# Designing a minibinder against an ATPase

Target ATPase sequence: MDKYQQSQKNKLFSPNRHDPTLSPRSAGTAVCPRCSALYQAGSWAWQTPQASLPADVTEVVCPACRRIEDKVPAGTLTLSGEFLKAHHDEILNLIHNTETLEKAEHAMERLLEVTTLDEVVQVTTTGIHLANRIGHALDSAYKGQTQYHYDDDQTHVSIHWQRD

Starting binder: GGEDERYLREFEEFLEKNKGEDIISLFNLFFAFIYRLKRMGASEKVLREIARRFMKFIKAKRAAENQ

Modelled complex:
Amino acid sequence: MDKYQQSQKNKLFSPNRHDPTLSPRSAGTAVCPRCSALYQAGSWAWQTPQASLPADVTEVVCPACRRIEDKVPAGTLTLSGEFLKAHHDEILNLIHNTETLEKAEHAMERLLEVTTLDEVVQVTTTGIHLANRIGHALDSAYKGQTQYHYDDDQTHVSIHWQRD
Amino acid sequence: GGEDERYLREFEEFLEKNKGEDIISLFNLFFAFIYRLKRMGASEKVLREIARRFMKFIKAKRAAENQ
């Protein structure tokens, strides 16, 4: 099961309001002070140019920005093999293009970090779906050997892609 | 200089300690090790040498597991 929507909404969202004597006046409406993503109706999404914000919207750091700040990825891809040395720019372009497509539709799916050391690359993501999409994109474009491993509670995916 | 040799020794100890792990776990542990060395100020040159040694180990481990 893809836990993308549930993971984005229910597990990782946490308003930063800590005064138990007050009810939130704009319950369920928040803006991330880091990236400006908007929490409404149970999910985070990019603001549209036509939308206006409620006057009493609260500020809450979104799950994606929190993962980036804490360096706690939801997805970790490790790419290895001699193919990487000769095709480094192609592979980085594929990774970033995949993020661009996924992030445009799903604000919580982002790259966290890309580290390159010649024949080995690690890519970390703030969401499981982006990690899977990158893995599938690599398979579709270049084949190689891919293994997927999910944690027991499916809050993290580890993907290893290899091609010599 | 001397710090590079220390990082390389730490990497050899890392390999000996973790050599029984499966390939996916080894990559995850390896990058955790790399990030720790980066925070300690390890140069990119020594990190690339460590990565080269790690990949040599991984290739040998794969060959042994395919027999």

Nothing here is measured in a lab: every structure and every effect on binding is a computed prediction.

## 1. F31->Y

Problem: The starting binder is the reference until a mutant beats it. Its F31, in helix 2, rests against target T78, T115, V120, V121 and Q122. If F31->Y were the only difference, would binding remain the same?

Solution: No, it is predicted to decrease. The binder shifts, Y31 meets target T76, Q122 and T124, and binder Y35 loses target E113 and T115. The added hydroxyl probably fits the original site poorly.

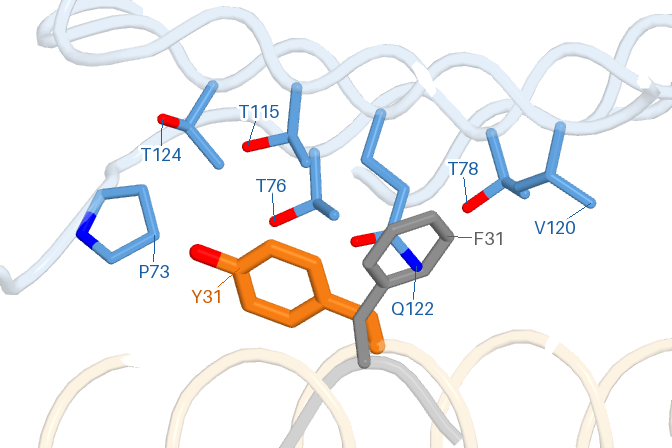
F31->Y near target T76, T78, V120 and Q122, with the old side chain gray, the new one orange and target residues blue. Each close-up shows one of several predicted models, with close polar atoms joined by dashes; the text goes by what most predictions agree on, which may be fewer bonds.

## 2. L47->I

Problem: Binder L47, in helix 3, grazes target L117. Could you tell me whether L47->I improves affinity?

Solution: No, predicted affinity drops. I47 packs against target L117, but binder R48 loses its packing with target D118. Branching nearer the backbone may disturb the local fit.

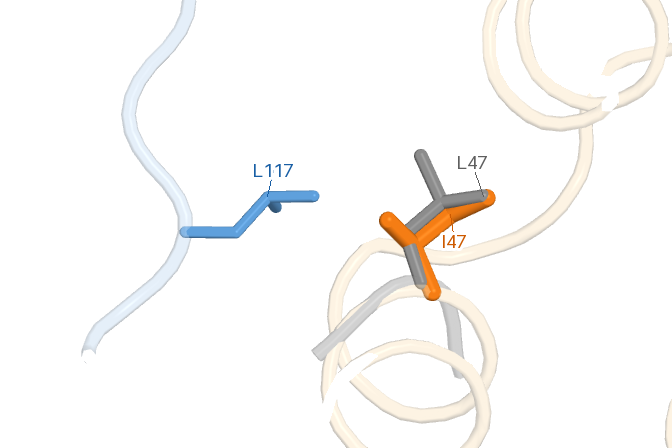
L47->I beside target L117.

## 3. F31->H

Problem: Binder F31 lies among target T78, T115 and V120 through Q122. How does F31->H change affinity?

Solution: It probably lowers it sharply, as no reliable binding arrangement is predicted. Both polar rings fare worse, suggesting that this site needs a hydrophobic one.

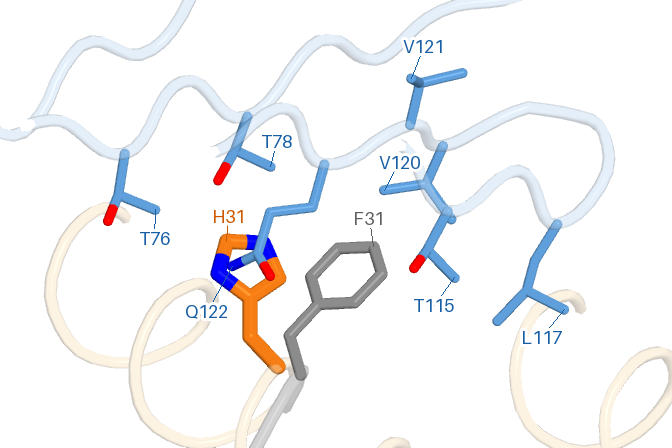
F31->H overlaid on the reference, near target T78, T115, V120 and Q122.

## 4. I34->S

Problem: Binder I34, in helix 2, leans on target L117. With I34->S alone, would binding stay the same?

Solution: No, predicted binding falls steeply, and the binder's placement becomes uncertain. Small, polar serine likely cannot cover the target leucine.

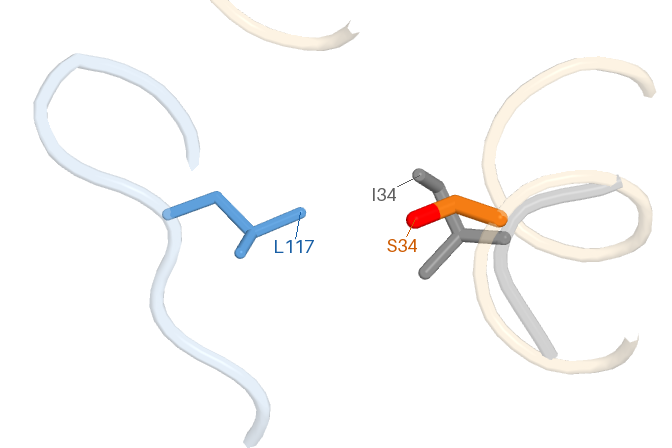
I34->S overlaid on the reference, beside target L117.

## 5. R62->E

Problem: Binder R62, in helix 3, packs against and hydrogen-bonds to target Q162. Would you tell me whether R62->E improves affinity?

Solution: Yes, predicted affinity improves, and this mutant becomes the reference. E62 keeps the hydrogen bond without the packing. Reversing the charge may help, although the contacts do not show why.

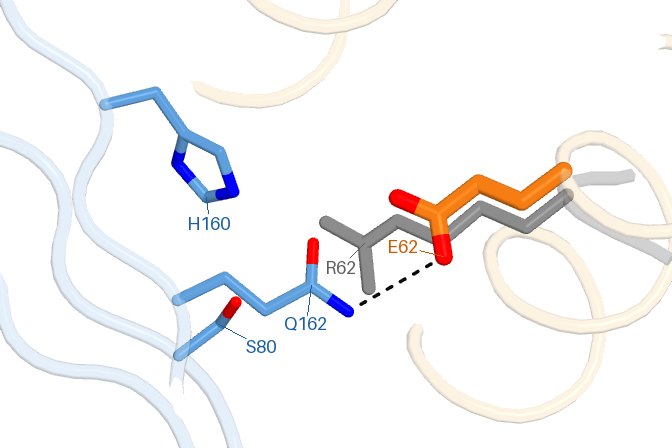
R62->E with target S80, H160 and Q162.

## 6. F27->T

Problem: Binder F27, in helix 2, covers target T78, S80 and H160. How does F27->T change affinity?

Solution: It is predicted to lower it greatly. The binder sits differently, and T27 has no lasting partner. Threonine is probably too small to span these strand residues.

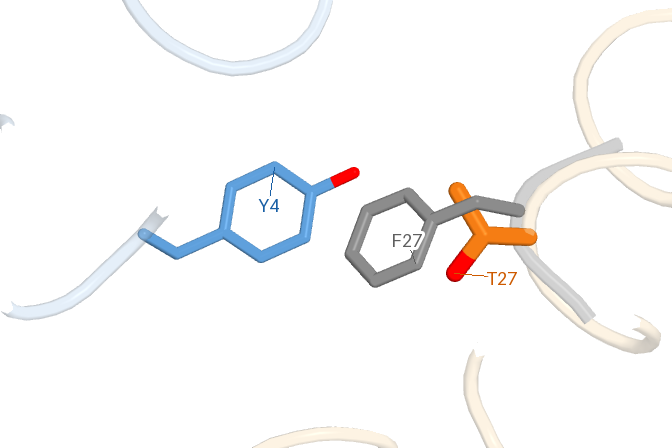
F27->T with target Y4.

## 7. Y35->N

Problem: Binder Y35, in helix 2, touches target E113 and hydrogen-bonds to target T115 and Q122. If Y35->N were the only replacement, would binding hold steady?

Solution: No, a large decrease is predicted. N35 only brushes target Q122, so the short amide apparently cannot replace the ring's reach and packing.

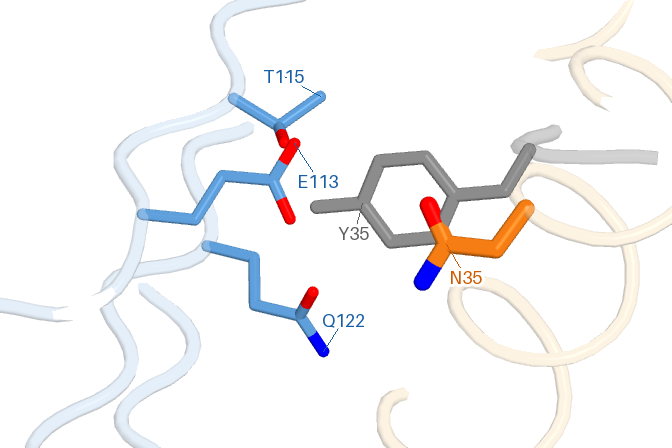
Y35->N with target E113, T115 and Q122.

## 8. K59->R

Problem: Binder K59, in helix 3, forms salt bridges with target E82 and E119. May I ask whether K59->R improves affinity?

Solution: Yes, computed affinity rises, making this the reference. R59 pairs with target E119 and D164, while binder M55 gains packing against target E119. Arginine's broad, charged tip may suit this acidic patch better.

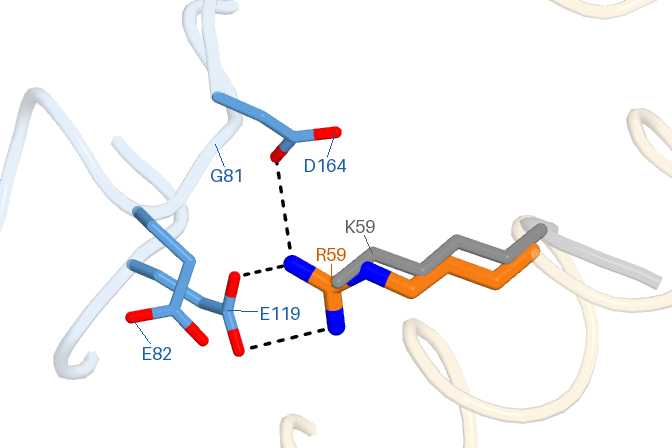
K59->R with target E82, E119 and D164.

## 9. N28->T

Problem: Binder N28, in helix 2, hydrogen-bonds to target S158. What does N28->T do to affinity?

Solution: It is expected to lower it substantially. T28 keeps no stable contact, and binder M55 loses target E119, although binder F27 gains target V120. Threonine may be too short to make the hydrogen bond.

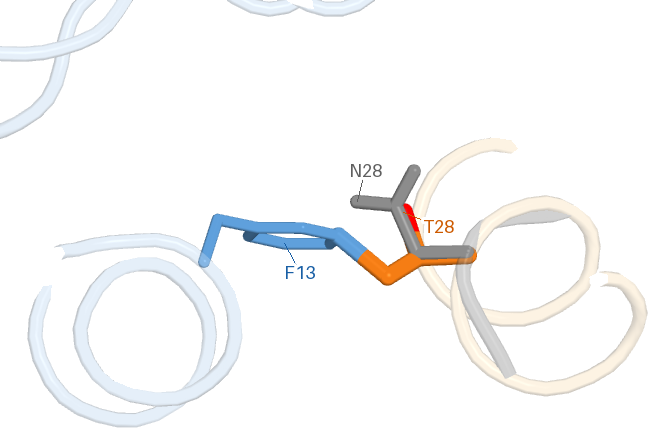
N28->T with target F13.

## 10. R59->M

Problem: Binder R59 pairs with target E119 and D164. If only R59->M separated mutant from reference, would binding be the same?

Solution: No, it is predicted to be far weaker, with no dependable placement on the target. Methionine is long but uncharged, so losing the salt bridges is the likely cause.

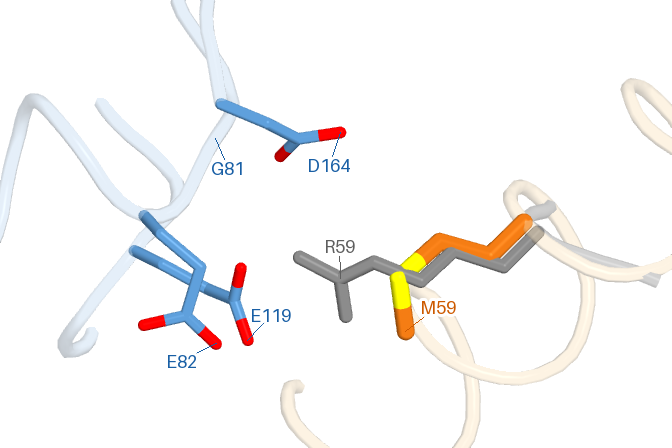
R59->M overlaid on the reference, near target E82, E119 and D164.

## 11. E62->K

Problem: Binder E62 hydrogen-bonds to target Q162. Could you say whether E62->K improves affinity?

Solution: No, modelled affinity drops. K62 keeps the bond and adds packing against target Q162, so contacts do not explain the loss. Glutamate outperforms both lysine and arginine, suggesting a charge preference.

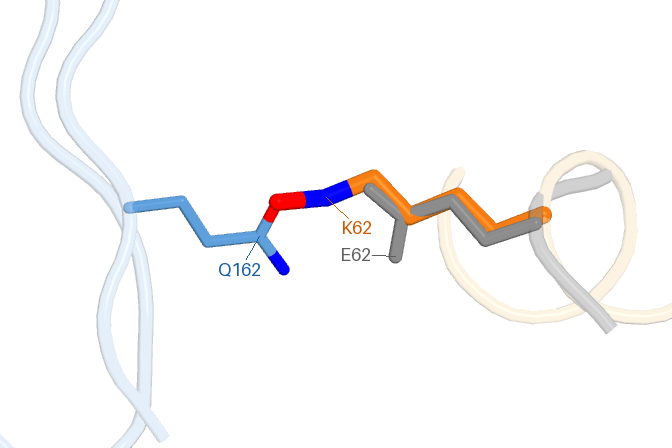
E62->K beside target Q162.

## 12. Y35->H

Problem: Binder Y35 lies against target E113 and T115, with hydrogen bonds to T115 and Q122. How does Y35->H change affinity?

Solution: It is predicted to raise it, and this mutant becomes the reference. H35 retains packing with target T115 and the bond to Q122, while binder L47 settles onto target L117. A compact polar ring may allow a closer fit while preserving contacts that asparagine cannot.

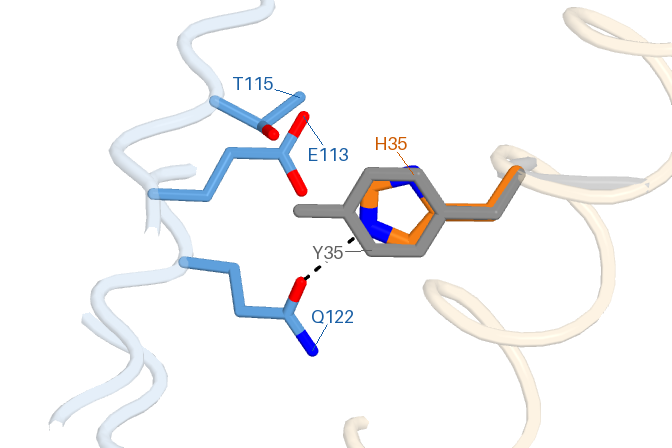
Y35->H with target E113, T115 and Q122.

## 13. E21->L

Problem: Binder E21, in a loop, has no consistent target partner. With E21->L alone, would binding remain the same?

Solution: Yes, predicted binding is about the same, so the reference stays. L21 also finds no partner, which probably explains the indifference.

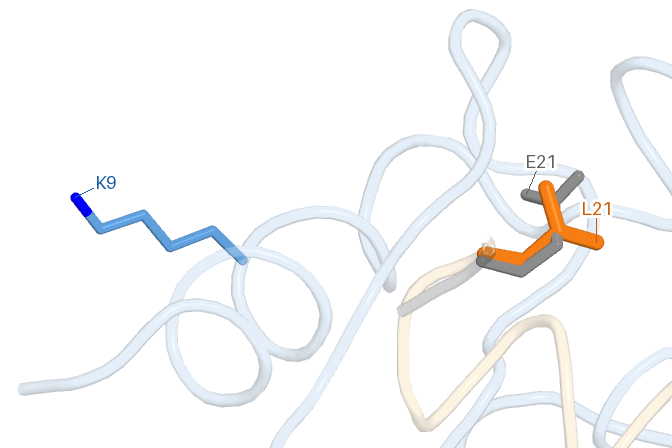
E21->L with target K9.

## 14. A51->Y

Problem: Binder A51, in helix 3, nestles against target L117. Please tell me, does A51->Y improve affinity?

Solution: No, predicted affinity drops severely, and no convincing complex emerges. Tyrosine probably overcrowds a space that fits a methyl group.

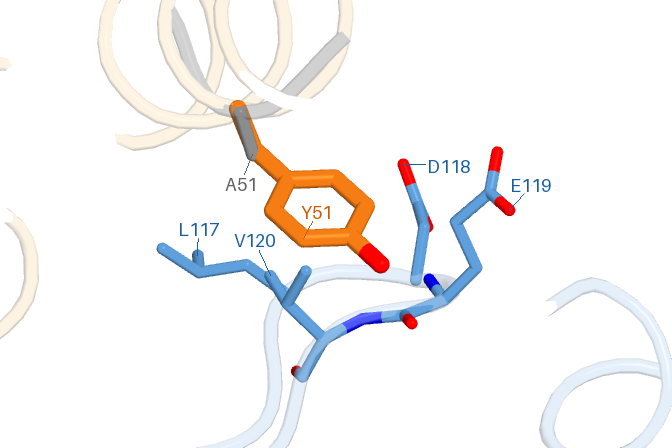
A51->Y overlaid on the reference, near target L117 through V120.

## 15. R59->I

Problem: In the current reference, binder R59 forms a salt bridge with target E119. How does R59->I affect affinity?

Solution: It is expected to lower it greatly, leaving the binding arrangement uncertain. As with methionine, a hydrophobic side chain seems unable to stand in for the positive charge.

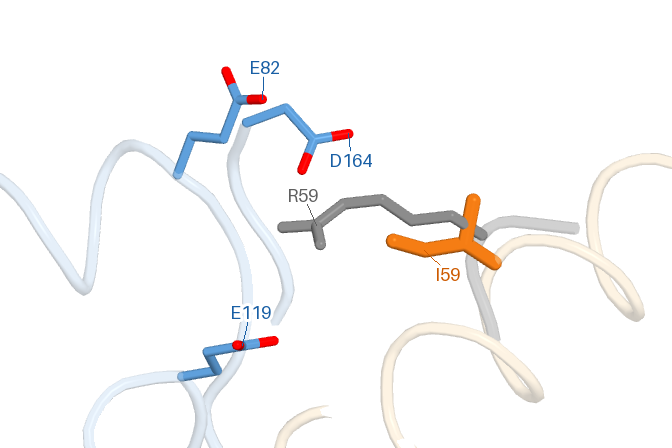
R59->I with target E82, E119 and D164.

## 16. A32->L

Problem: Binder A32, in helix 2, makes no lasting target contact. If A32->L were the sole difference, would binding stay the same?

Solution: Yes, modelled binding is roughly unchanged, and alanine is retained. L32 gains no stable contact, so its bulk probably lies outside the interface.

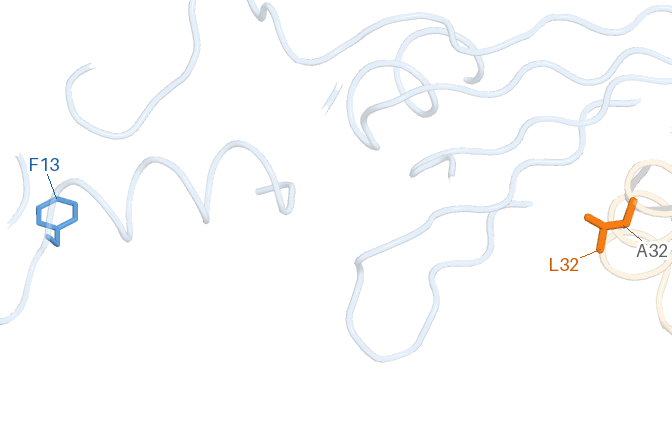
A32->L with target F13.

## 17. F27->H

Problem: Binder F27 rests on target T78, S80 and H160. Can you tell me whether F27->H improves affinity?

Solution: No, predicted affinity drops. The binder docks differently, with H27 just skimming target L101. Together with the threonine result, this suggests that both size and hydrophobicity matter here.

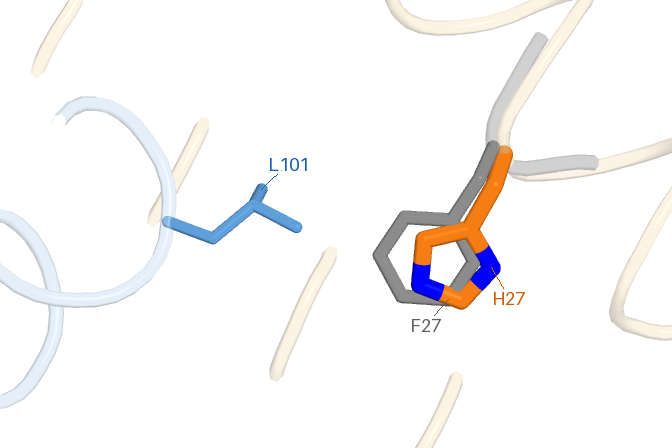
F27->H with target L101.

## 18. E21->P

Problem: Binder loop residue E21 does not steadily engage the target. How does E21->P change affinity?

Solution: It is predicted to leave it about the same, and the reference stands. P21 is similarly unengaged, and the loop apparently tolerates proline's rigidity.

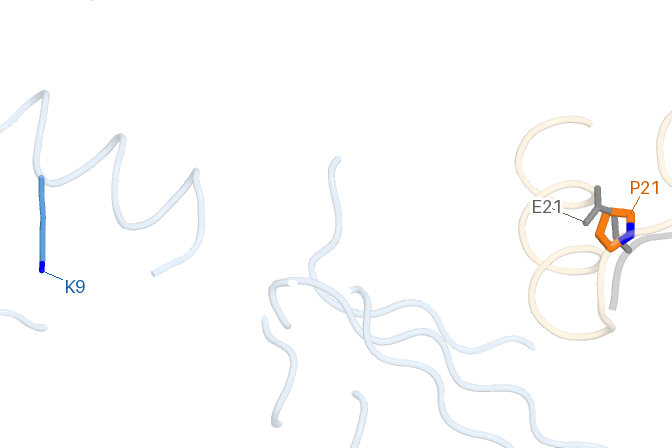
E21->P with target K9.

## 19. L29->F

Problem: Binder L29, in helix 2, lacks a regular target partner. With L29->F as the only replacement, would binding remain the same?

Solution: Yes, computed binding is essentially steady, so leucine stays. F29 forms no persistent contact, likely because it points away from the binding surface.

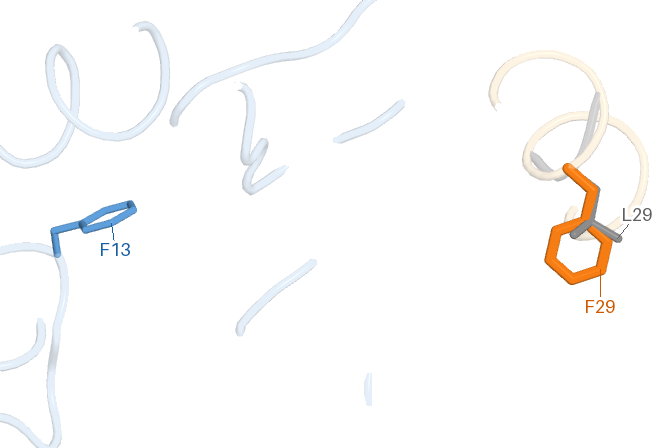
L29->F with target F13.

## The resulting design

The best design carries Y35->H, K59->R and R62->E. It has a confidently modelled interface and is predicted to bind far better than the starting binder.

Final sequence: GGEDERYLREFEEFLEKNKGEDIISLFNLFFAFIHRLKRMGASEKVLREIARRFMKFIRAKEAAENQ

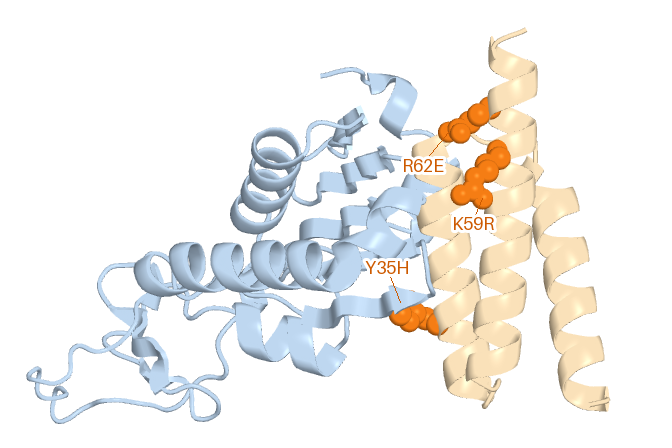
The final complex, with the target pale blue, the binder pale orange and the side chains that differ from the start as orange spheres.

## What this target wants

The predictions favor hydrophobic packing across the target's strands. Binder F27 covers target T78, S80 and H160, while binder F31 occupies the patch around target T115 and V120. Binder I34, L47 and a small A51 surround target L117. Binder I23, I24, R48 and M55 also make contacts, but their preferences are untested.

Around this core, the favored binder residues are polar: asparagine at 28 for target S158, histidine at 35 for target T115 and Q122, arginine at 59 for target E119, and glutamate at 62 for target Q162.

On the binder, the predictions argue against polar replacements at 27, 31 and 34, threonine at 28, asparagine at 35, isoleucine at 47, bulk at 51, uncharged side chains at 59 and positive charge at 62. The replacements tried at 21, 29 and 32 make little predicted difference.